Nanobody substitutions against competence protein ComEA

The target, ComEA from an Oceanospirillaceae bacterium (possibly a single domain): MKFIPFISALCLSLMLSWSPLSFGAGESINLNTANAQEIAEALSGVGPVKALAIIALRDELGGFTDINQLLKVKGIGVSTIQRIGEQIVLE

The starting nanobody, numbered sequentially along its chain: QVQLQESGGGLVQPGGSLRLSCAASGRINDSGHMGWFRQAPGKGREFVASIRLRDDGTDYTDSVKGRFTISRDNAKNTMYLQMNNLKPEDTATYYCARTYVNLFFRDEDDYVHWGQGTQVTVSS

Structure prediction before any mutation:
């Protein structure tokens, strides 16, 4: 009888301890593995059309080695690179 | 958000040396540059030195060439500015900064993340 409240408190404590840490703003994205939906959702100012163009460029290059390669995508300029650069991993 | 924090400033006599550190929070990718800028009272922020993250290529403003050396330690996510033979005109607040573009790195407007600054005072 008396263990039910204890078990509930323990489970609640464990759930709070395992709560996902913030994966919100500033979450990094690997441009060499991400799909178009992930790119468009993660990168401000990069919509579905630009995300597909990024993937097409990735395929043409055989992967990215420098985020400045994205300048080849129509509609991606210096201001976009500066805005998204902190989020990008190239692995 | 990437955060930058400078340390190592202080008061030194002319001819002395200081090493500034810039610790970066978060992951540094290999695109663009990190740089040092300085601002004397009543003046604009001026470029001091930069390091290109892809290959550690360096650039310096003329007044510090041969006296200052920029470097970094990727394992510690930290950039350094070794300042030797300091002169009174080197007195300023020193800022570290980050840009993600490769071509533009000598103007303060080329940088998008900034530290809070560390004071360097060179006086007798």
């Amino acid at each position: 009888m008396k263990f039910i409240p204890f078990i509930s408190a323990l489970c609640l404590s464990l759930m709070l301890s395992w709560s996902p840490l913030s994966f919100g703003a500033g979450e990094s994205i690997n441009l060499n593995t991400a799909n178009a939906q992930e790119i468009a959702e993660a990168l401000s100012g990069v919509g579905p059309v630009k995300a597909l163009a990024i993937i097409a460029l990735r395929d043409e290059l055989g992967g990215f080695t420098d985020i400045n390669q994205l300048l080849k995508v129509k509609g991606i300029g210096v201001s976009t690179i500066q805005r998204i650069g902190e989020q990008i991993v190239l692995e | 958000q990437v955060q930058l924090q400078e340390s190592g400033g202080g008061l030194v006599q002319p001819g002395g040396s200081l090493r500034l550190s810039c610790a970066a929070s978060g992951r540094i990718n290999d695109s663009g540059h990190m740089g040092w800028f300085r601002q004397a009272p009543g003046k604009g922020r001026e470029f001091v030195a930069s390091i290109r993250l892809r290959d550690d290529g360096t650039d310096y403003t003329d007044s510090v060439k041969g006296r200052f050396t920029i470097s970094r330690d990727n394992a510690k996510n930290t950039m350094y500015l070794q300042m030797n033979n300091l002169k009174p005109e080197d007195t300023a607040t020193y800022y570290c900064a980050r840009t993600y573009v490769n071509l533009f790195f000598r103007d303060e407007d080329d940088y998008v993340h900034w530290g809070q600054g560390t004071q360097v005072t060179v006086s007798s």

All structures and outcomes here are computed predictions, and no affinity has been measured.

1. In the binder's CDR3, Y100 lies against target I67, G85 and E86, and its backbone hydrogen-bonds to N68 and Q82. D30 in CDR1 has no lasting contact. What do D30S and Y100P do together? Result: The pair is predicted to be deleterious, so the start remains the working design. P100 meets target I81 and G85, but both it and binder T99 lack the earlier bonds to Q82. Proline has no amide hydrogen and restricts the backbone, which may explain this.

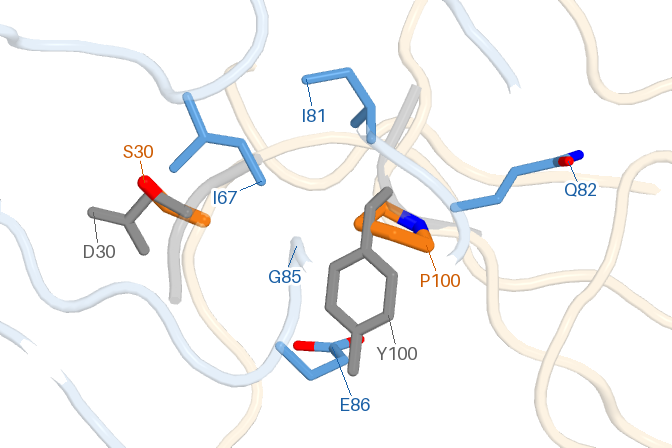
Y100P and D30S near target I67, Q82, G85 and E86, with old side chains gray, new ones orange and target residues blue. Here and below, any dashes link polar atoms that lie close in one sampled model; the description keeps to bonds found in a majority of the models.

2. CDR3's V101 nestles against target V78, I81 and Q82, while N102 hydrogen-bonds to target D66 and N68. How do V101L and N102S fare? Result: The variant is inferior by the score and is dropped. Both new residues keep the same partners, but binder S31 loses its bonds to target D66 and I67. Altered side-chain sizes may disturb the neighboring loop.

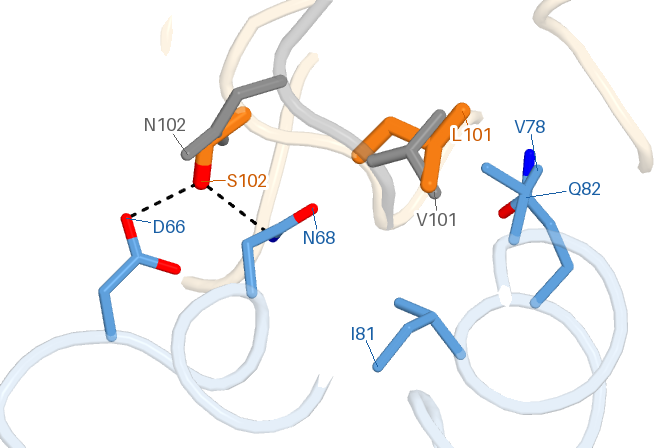
V101L and N102S with target D66, N68, V78, I81 and Q82.

3. S31 in CDR1 hydrogen-bonds to target D66 and the I67 backbone, and V101 covers the patch around target V78. What follows from S31R with V101S? Result: They are expected to reduce affinity and are not kept. The binder repositions, with R31 bonding to the target's I88 backbone and S101 to D66, while binder N29 loses its bonds to G85 and I88. Arginine may be too long here, and serine too polar for the patch.

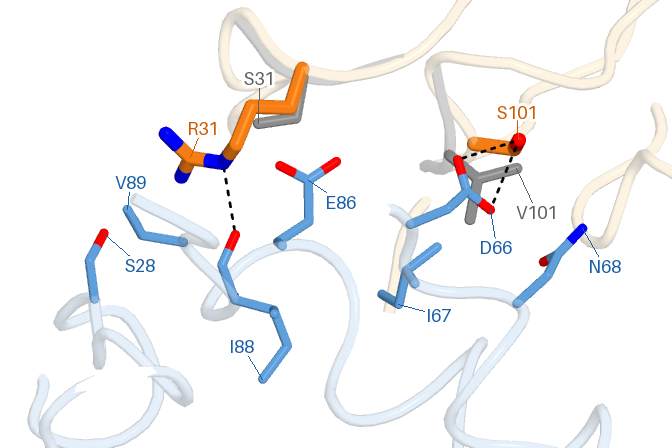
S31R and V101S near target D66, I67 and I88, with the old binder overlaid on the new pose.

4. G32 in CDR1 grazes target N68, and R54 in CDR2 forms a salt bridge with target D66. What is the effect of G32A and R54G? Result: The pair is predicted to be strongly deleterious and is discarded. No reliable binding arrangement emerges, so contacts cannot explain the outcome. Adding or removing glycine can change a loop's preferred shape.

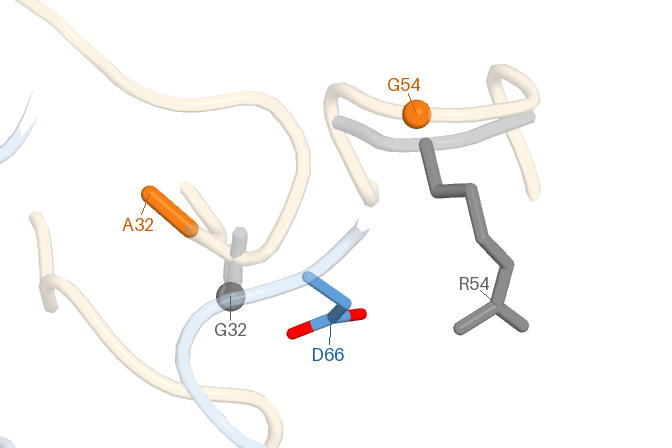
R54G and G32A with target D66, the variant overlaid on the earlier pose.

5. I28 in CDR1 has no persistent partner, and R54 pairs with target D66. How does I28K with R54S compare? Result: It is superior by the score and becomes the working design. Binder K28 lies along target S28, Q87 and V89, while S54 gives up the salt bridge. Lysine's long chain plausibly adds useful surface contact, and the bridge from position 54 appears dispensable.

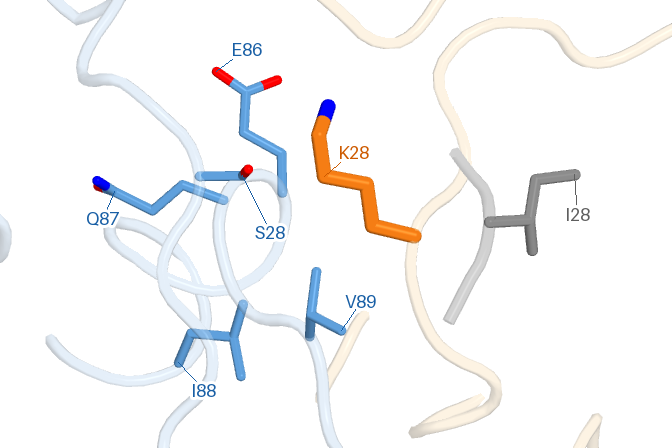
I28K beside target S28, Q87 and V89.

6. Neither D30 in CDR1 nor D56 in CDR2 regularly touches the target. What happens with D30N and D56G? Result: They are expected to enhance affinity, and both are carried forward. Neither new residue makes a lasting contact, so the gain has no direct explanation. Less negative charge may suit a site containing target D66 and E86, although D30S also removed a charge in the inferior variant of trial 1.

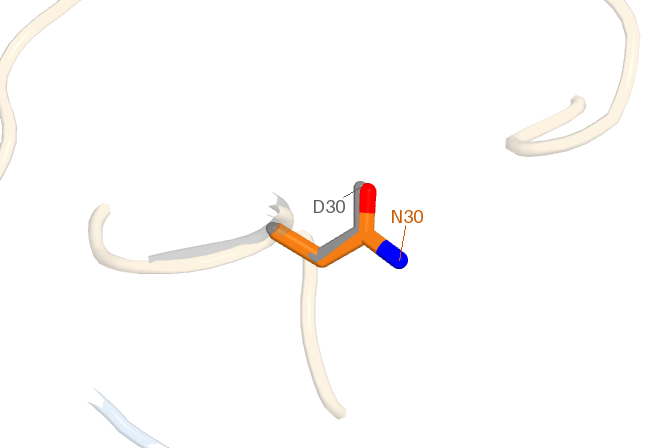
D30N, with no target residue close enough to be drawn.

7. Binder S54 now only brushes target D66, and F104 in CDR3 rests on target V78. What do S54L and F104Y bring? Result: The pair is predicted to be beneficial and joins the working design. L54 sits against D66, Y104 keeps the V78 contact, and binder R52 gains a salt bridge to D66. Leucine may help seat CDR2, though the two contributions cannot be separated.

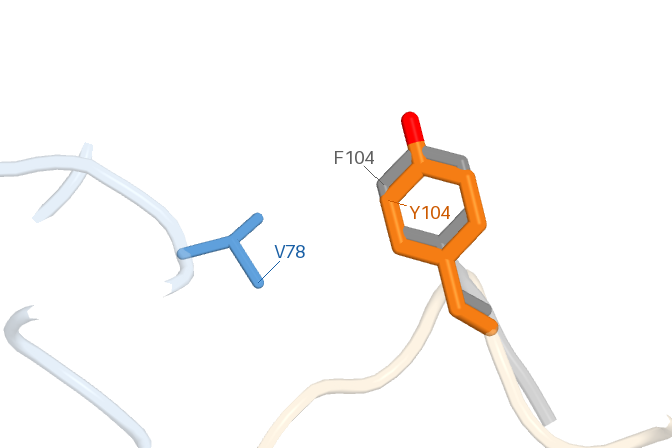
F104Y next to target V78.

8. N29 in CDR1 touches target I67 and hydrogen-bonds to the backbone of G85 and I88, while L54 contacts target D66. Where do N29L and L54F lead? Result: The variant is far inferior by the score and is set aside. Its placement on the target is uncertain. Leucine cannot reproduce asparagine's side-chain hydrogen bonds, and phenylalanine may crowd D66, so either could be responsible.

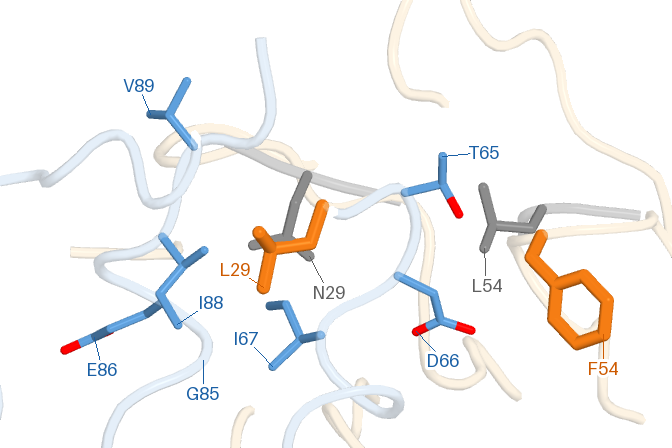
N29L and L54F near target D66, I67, G85 and I88, the variant overlaid on the earlier pose.

9. Binder N29 bonds to target G85 and I88, and S31 to target D66 and I67. What is the outcome of N29I with S31G? Result: The pair is expected to reduce affinity and is not retained. I29 disengages, G31 only skims the surface, and binder H113 leaves target E86. Binder N30 moves in to bond with the I67 and G85 backbones, apparently an incomplete replacement for the lost polar contacts.

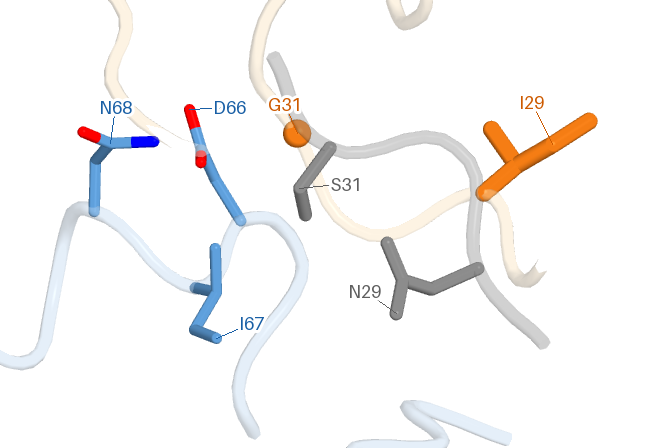
S31G and N29I near target D66, I67 and N68, with the old binder overlaid on the new pose.

10. S31 bonds to target D66 and I67, and T99 in CDR3 to target Q82. How do S31I and T99N perform? Result: They are predicted to be strongly deleterious, leaving the working design unchanged. The binder settles differently: I31 touches target I67 and I88 without hydrogen bonds, N99 scarcely reaches Q82, and binder K28 loses target S28 and V89. Hydrophobic contact seems a poor exchange for well-placed hydroxyl groups.

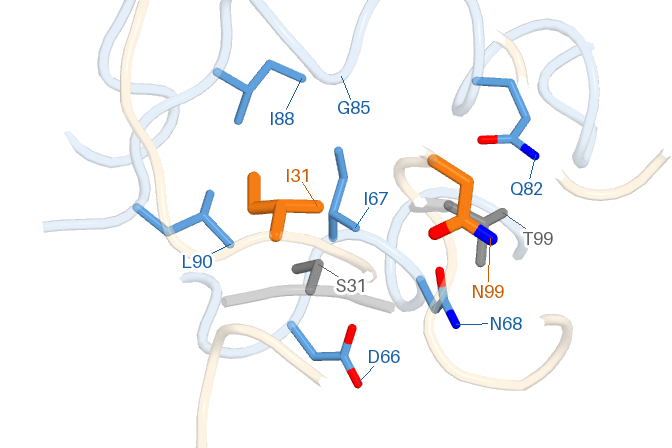
S31I and T99N with target D66, I67, Q82 and I88.

11. Binder K28 lies along target S28, Q87 and V89, and S31 bonds to target D66 and I67. What about K28F with S31G? Result: This variant is inferior by the score and is dropped. F28 makes only glancing contact with target I88 and V89, G31 loses serine's bonds, and the salt bridge from binder R52 to D66 disappears. A rigid ring may follow this surface less well than a flexible chain.

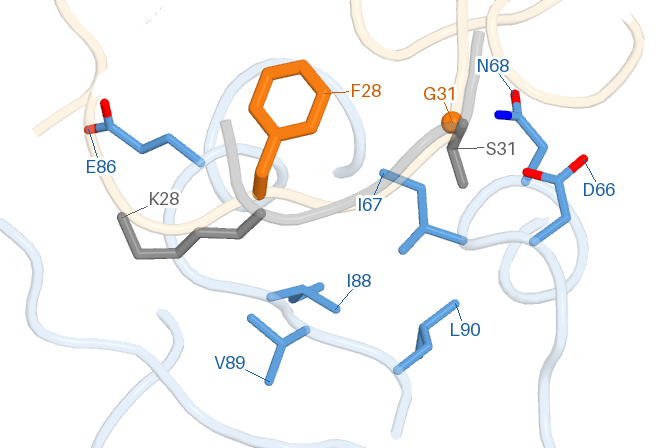
S31G and K28F near target D66, I67, I88 and V89.

12. With K28 against target S28, Q87 and V89, and N102 bonded to target D66 and N68, what do K28I and N102S do? Result: They are expected to reduce affinity sharply and are discarded. I28 has no stable partner, and S102 holds N68 but loses D66, as does binder R52. Serine kept D66 in trial 2, so its shorter reach may make that bond less dependable.

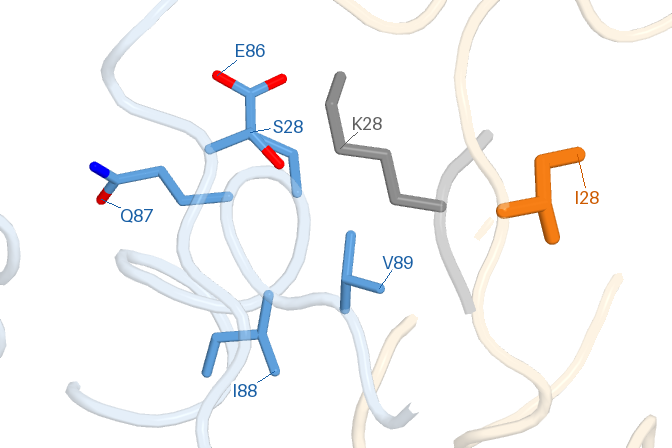
K28I near target S28, Q87 and V89.

13. K28 has those same target partners, while D107 in CDR3 has no regular contact. How does K28I fare alongside D107G? Result: The pair is predicted to be deleterious and is not adopted. Neither new residue engages the target, although the backbone of binder V2 gains a bond to target E86. Losing lysine's contacts is the likeliest cause. The milder decline than in trial 12 suggests that N102S added a cost there, or that D107G compensates here.

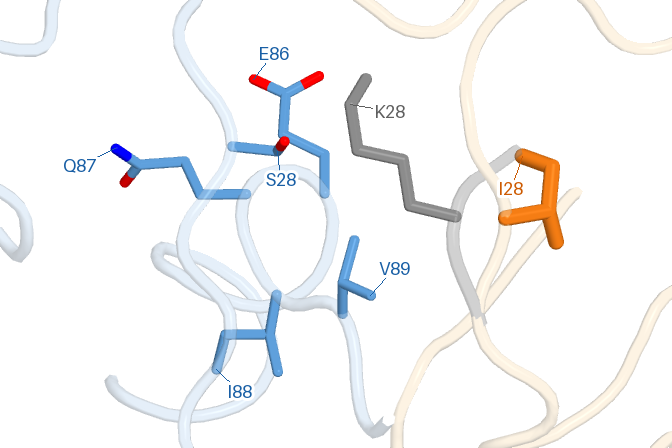
K28I with target S28, E86, Q87 and V89.

14. L54 rests against target D66. Y100 covers target G85 and E86, with backbone bonds to N68 and Q82. What comes of L54V and Y100S? Result: The variant is far inferior by the score and is not kept. The prediction yields no dependable complex. Both side chains shrink, and losing the aromatic ring may matter more, since the smaller serine was tolerated at 54.

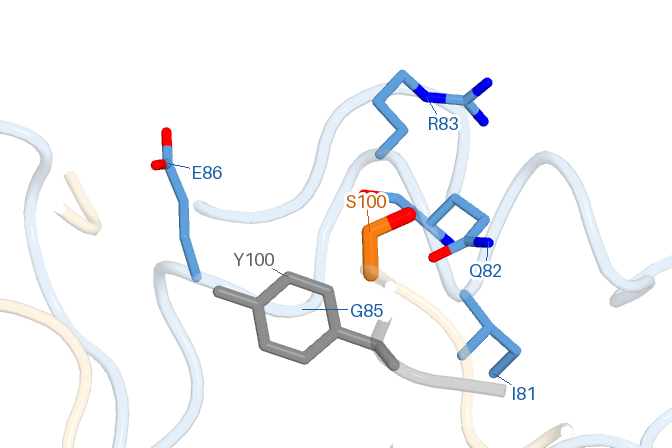
Y100S near target Q82, G85 and E86, the variant overlaid on the earlier pose.

15. R52 in CDR2 forms a salt bridge with target D66, and T99 hydrogen-bonds to target Q82. What is the effect of R52L with T99W? Result: A large reduction in affinity is expected, and the working design stands. The binder cannot be placed with confidence. Leucine cannot pair with a charge, and tryptophan may be too bulky beside Q82, but neither effect is isolated.

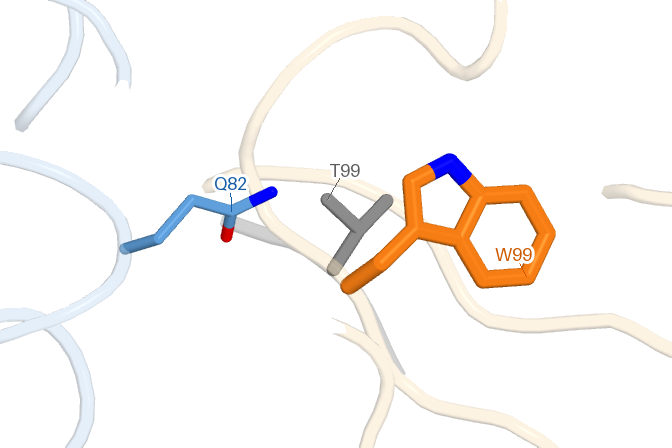
T99W beside target Q82, the variant overlaid on the earlier pose.

16. Y100 lies over target G85 and E86, and V112 in CDR3 leans on target Q82. How do Y100E and V112N compare? Result: They are predicted to be strongly deleterious and are dropped. No trustworthy binding geometry is found. Glutamate could repel target E86, while asparagine replaces a nonpolar contact with a polar group.

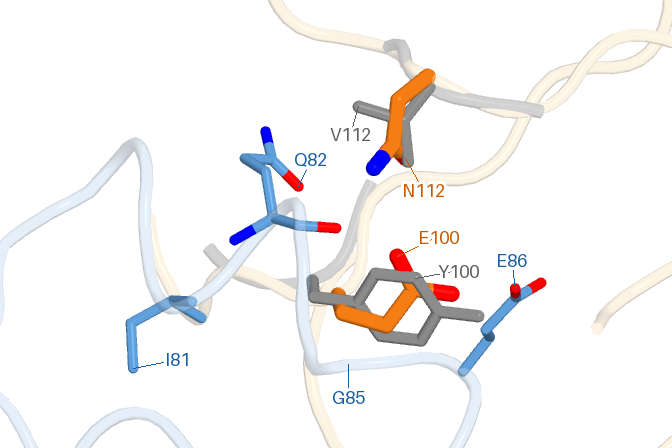
Y100E and V112N near target Q82, G85 and E86, the variant overlaid on the earlier pose.

The best design overall comes from trial 7 and carries I28K, D30N, R54L, D56G and F104Y. It is far superior to the start by the score, and its interface is predicted with confidence.

Its sequence is: QVQLQESGGGLVQPGGSLRLSCAASGRKNNSGHMGWFRQAPGKGREFVASIRLLDGGTDYTDSVKGRFTISRDNAKNTMYLQMNNLKPEDTATYYCARTYVNLYFRDEDDYVHWGQGTQVTVSS

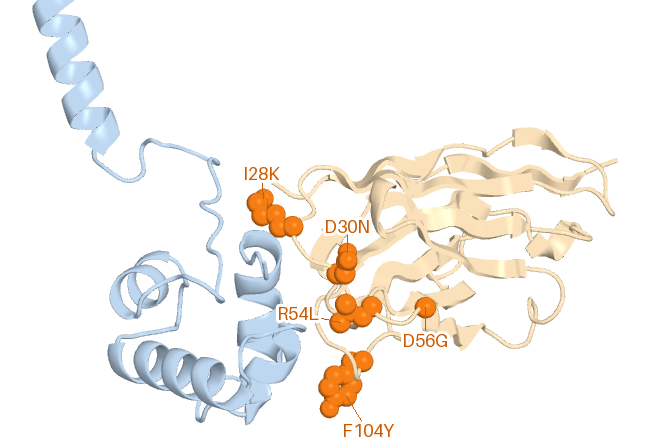
The final complex, with the target pale blue, the binder pale orange and side chains that differ from the start as orange spheres.

What does this target want from a binder? Because substitutions came in pairs, individual preferences are inferences. In CDR1, the predictions favor a long, flexible lysine at 28, lying along target Q87 and V89, and small polar side chains at 29 and 31. Binder N29 bonds to the target backbone at G85 and I88, and S31 to D66 and I67. Around target D66, they also favor a positive R52, a medium-sized nonpolar L54 and the amide of N102, which reaches N68 as well.

Along the target's helical surface from V78 to E86, the predictions favor a compact hydroxyl-bearing T99, an aromatic Y100, a small hydrophobic V101 and Y104 against V78. The binder's V112 and D110 backbone meet target Q82, and H113 meets E86. Away from direct contact, uncharged residues at 30 and 56 are favored as a pair.

The predictions argue against isoleucine or phenylalanine at 28, hydrophobic residues at 29, glycine or bulky residues at 31, and serine at 102. They also disfavor the variants that replace the ring at 100, enlarge 99 or remove the charge at 52.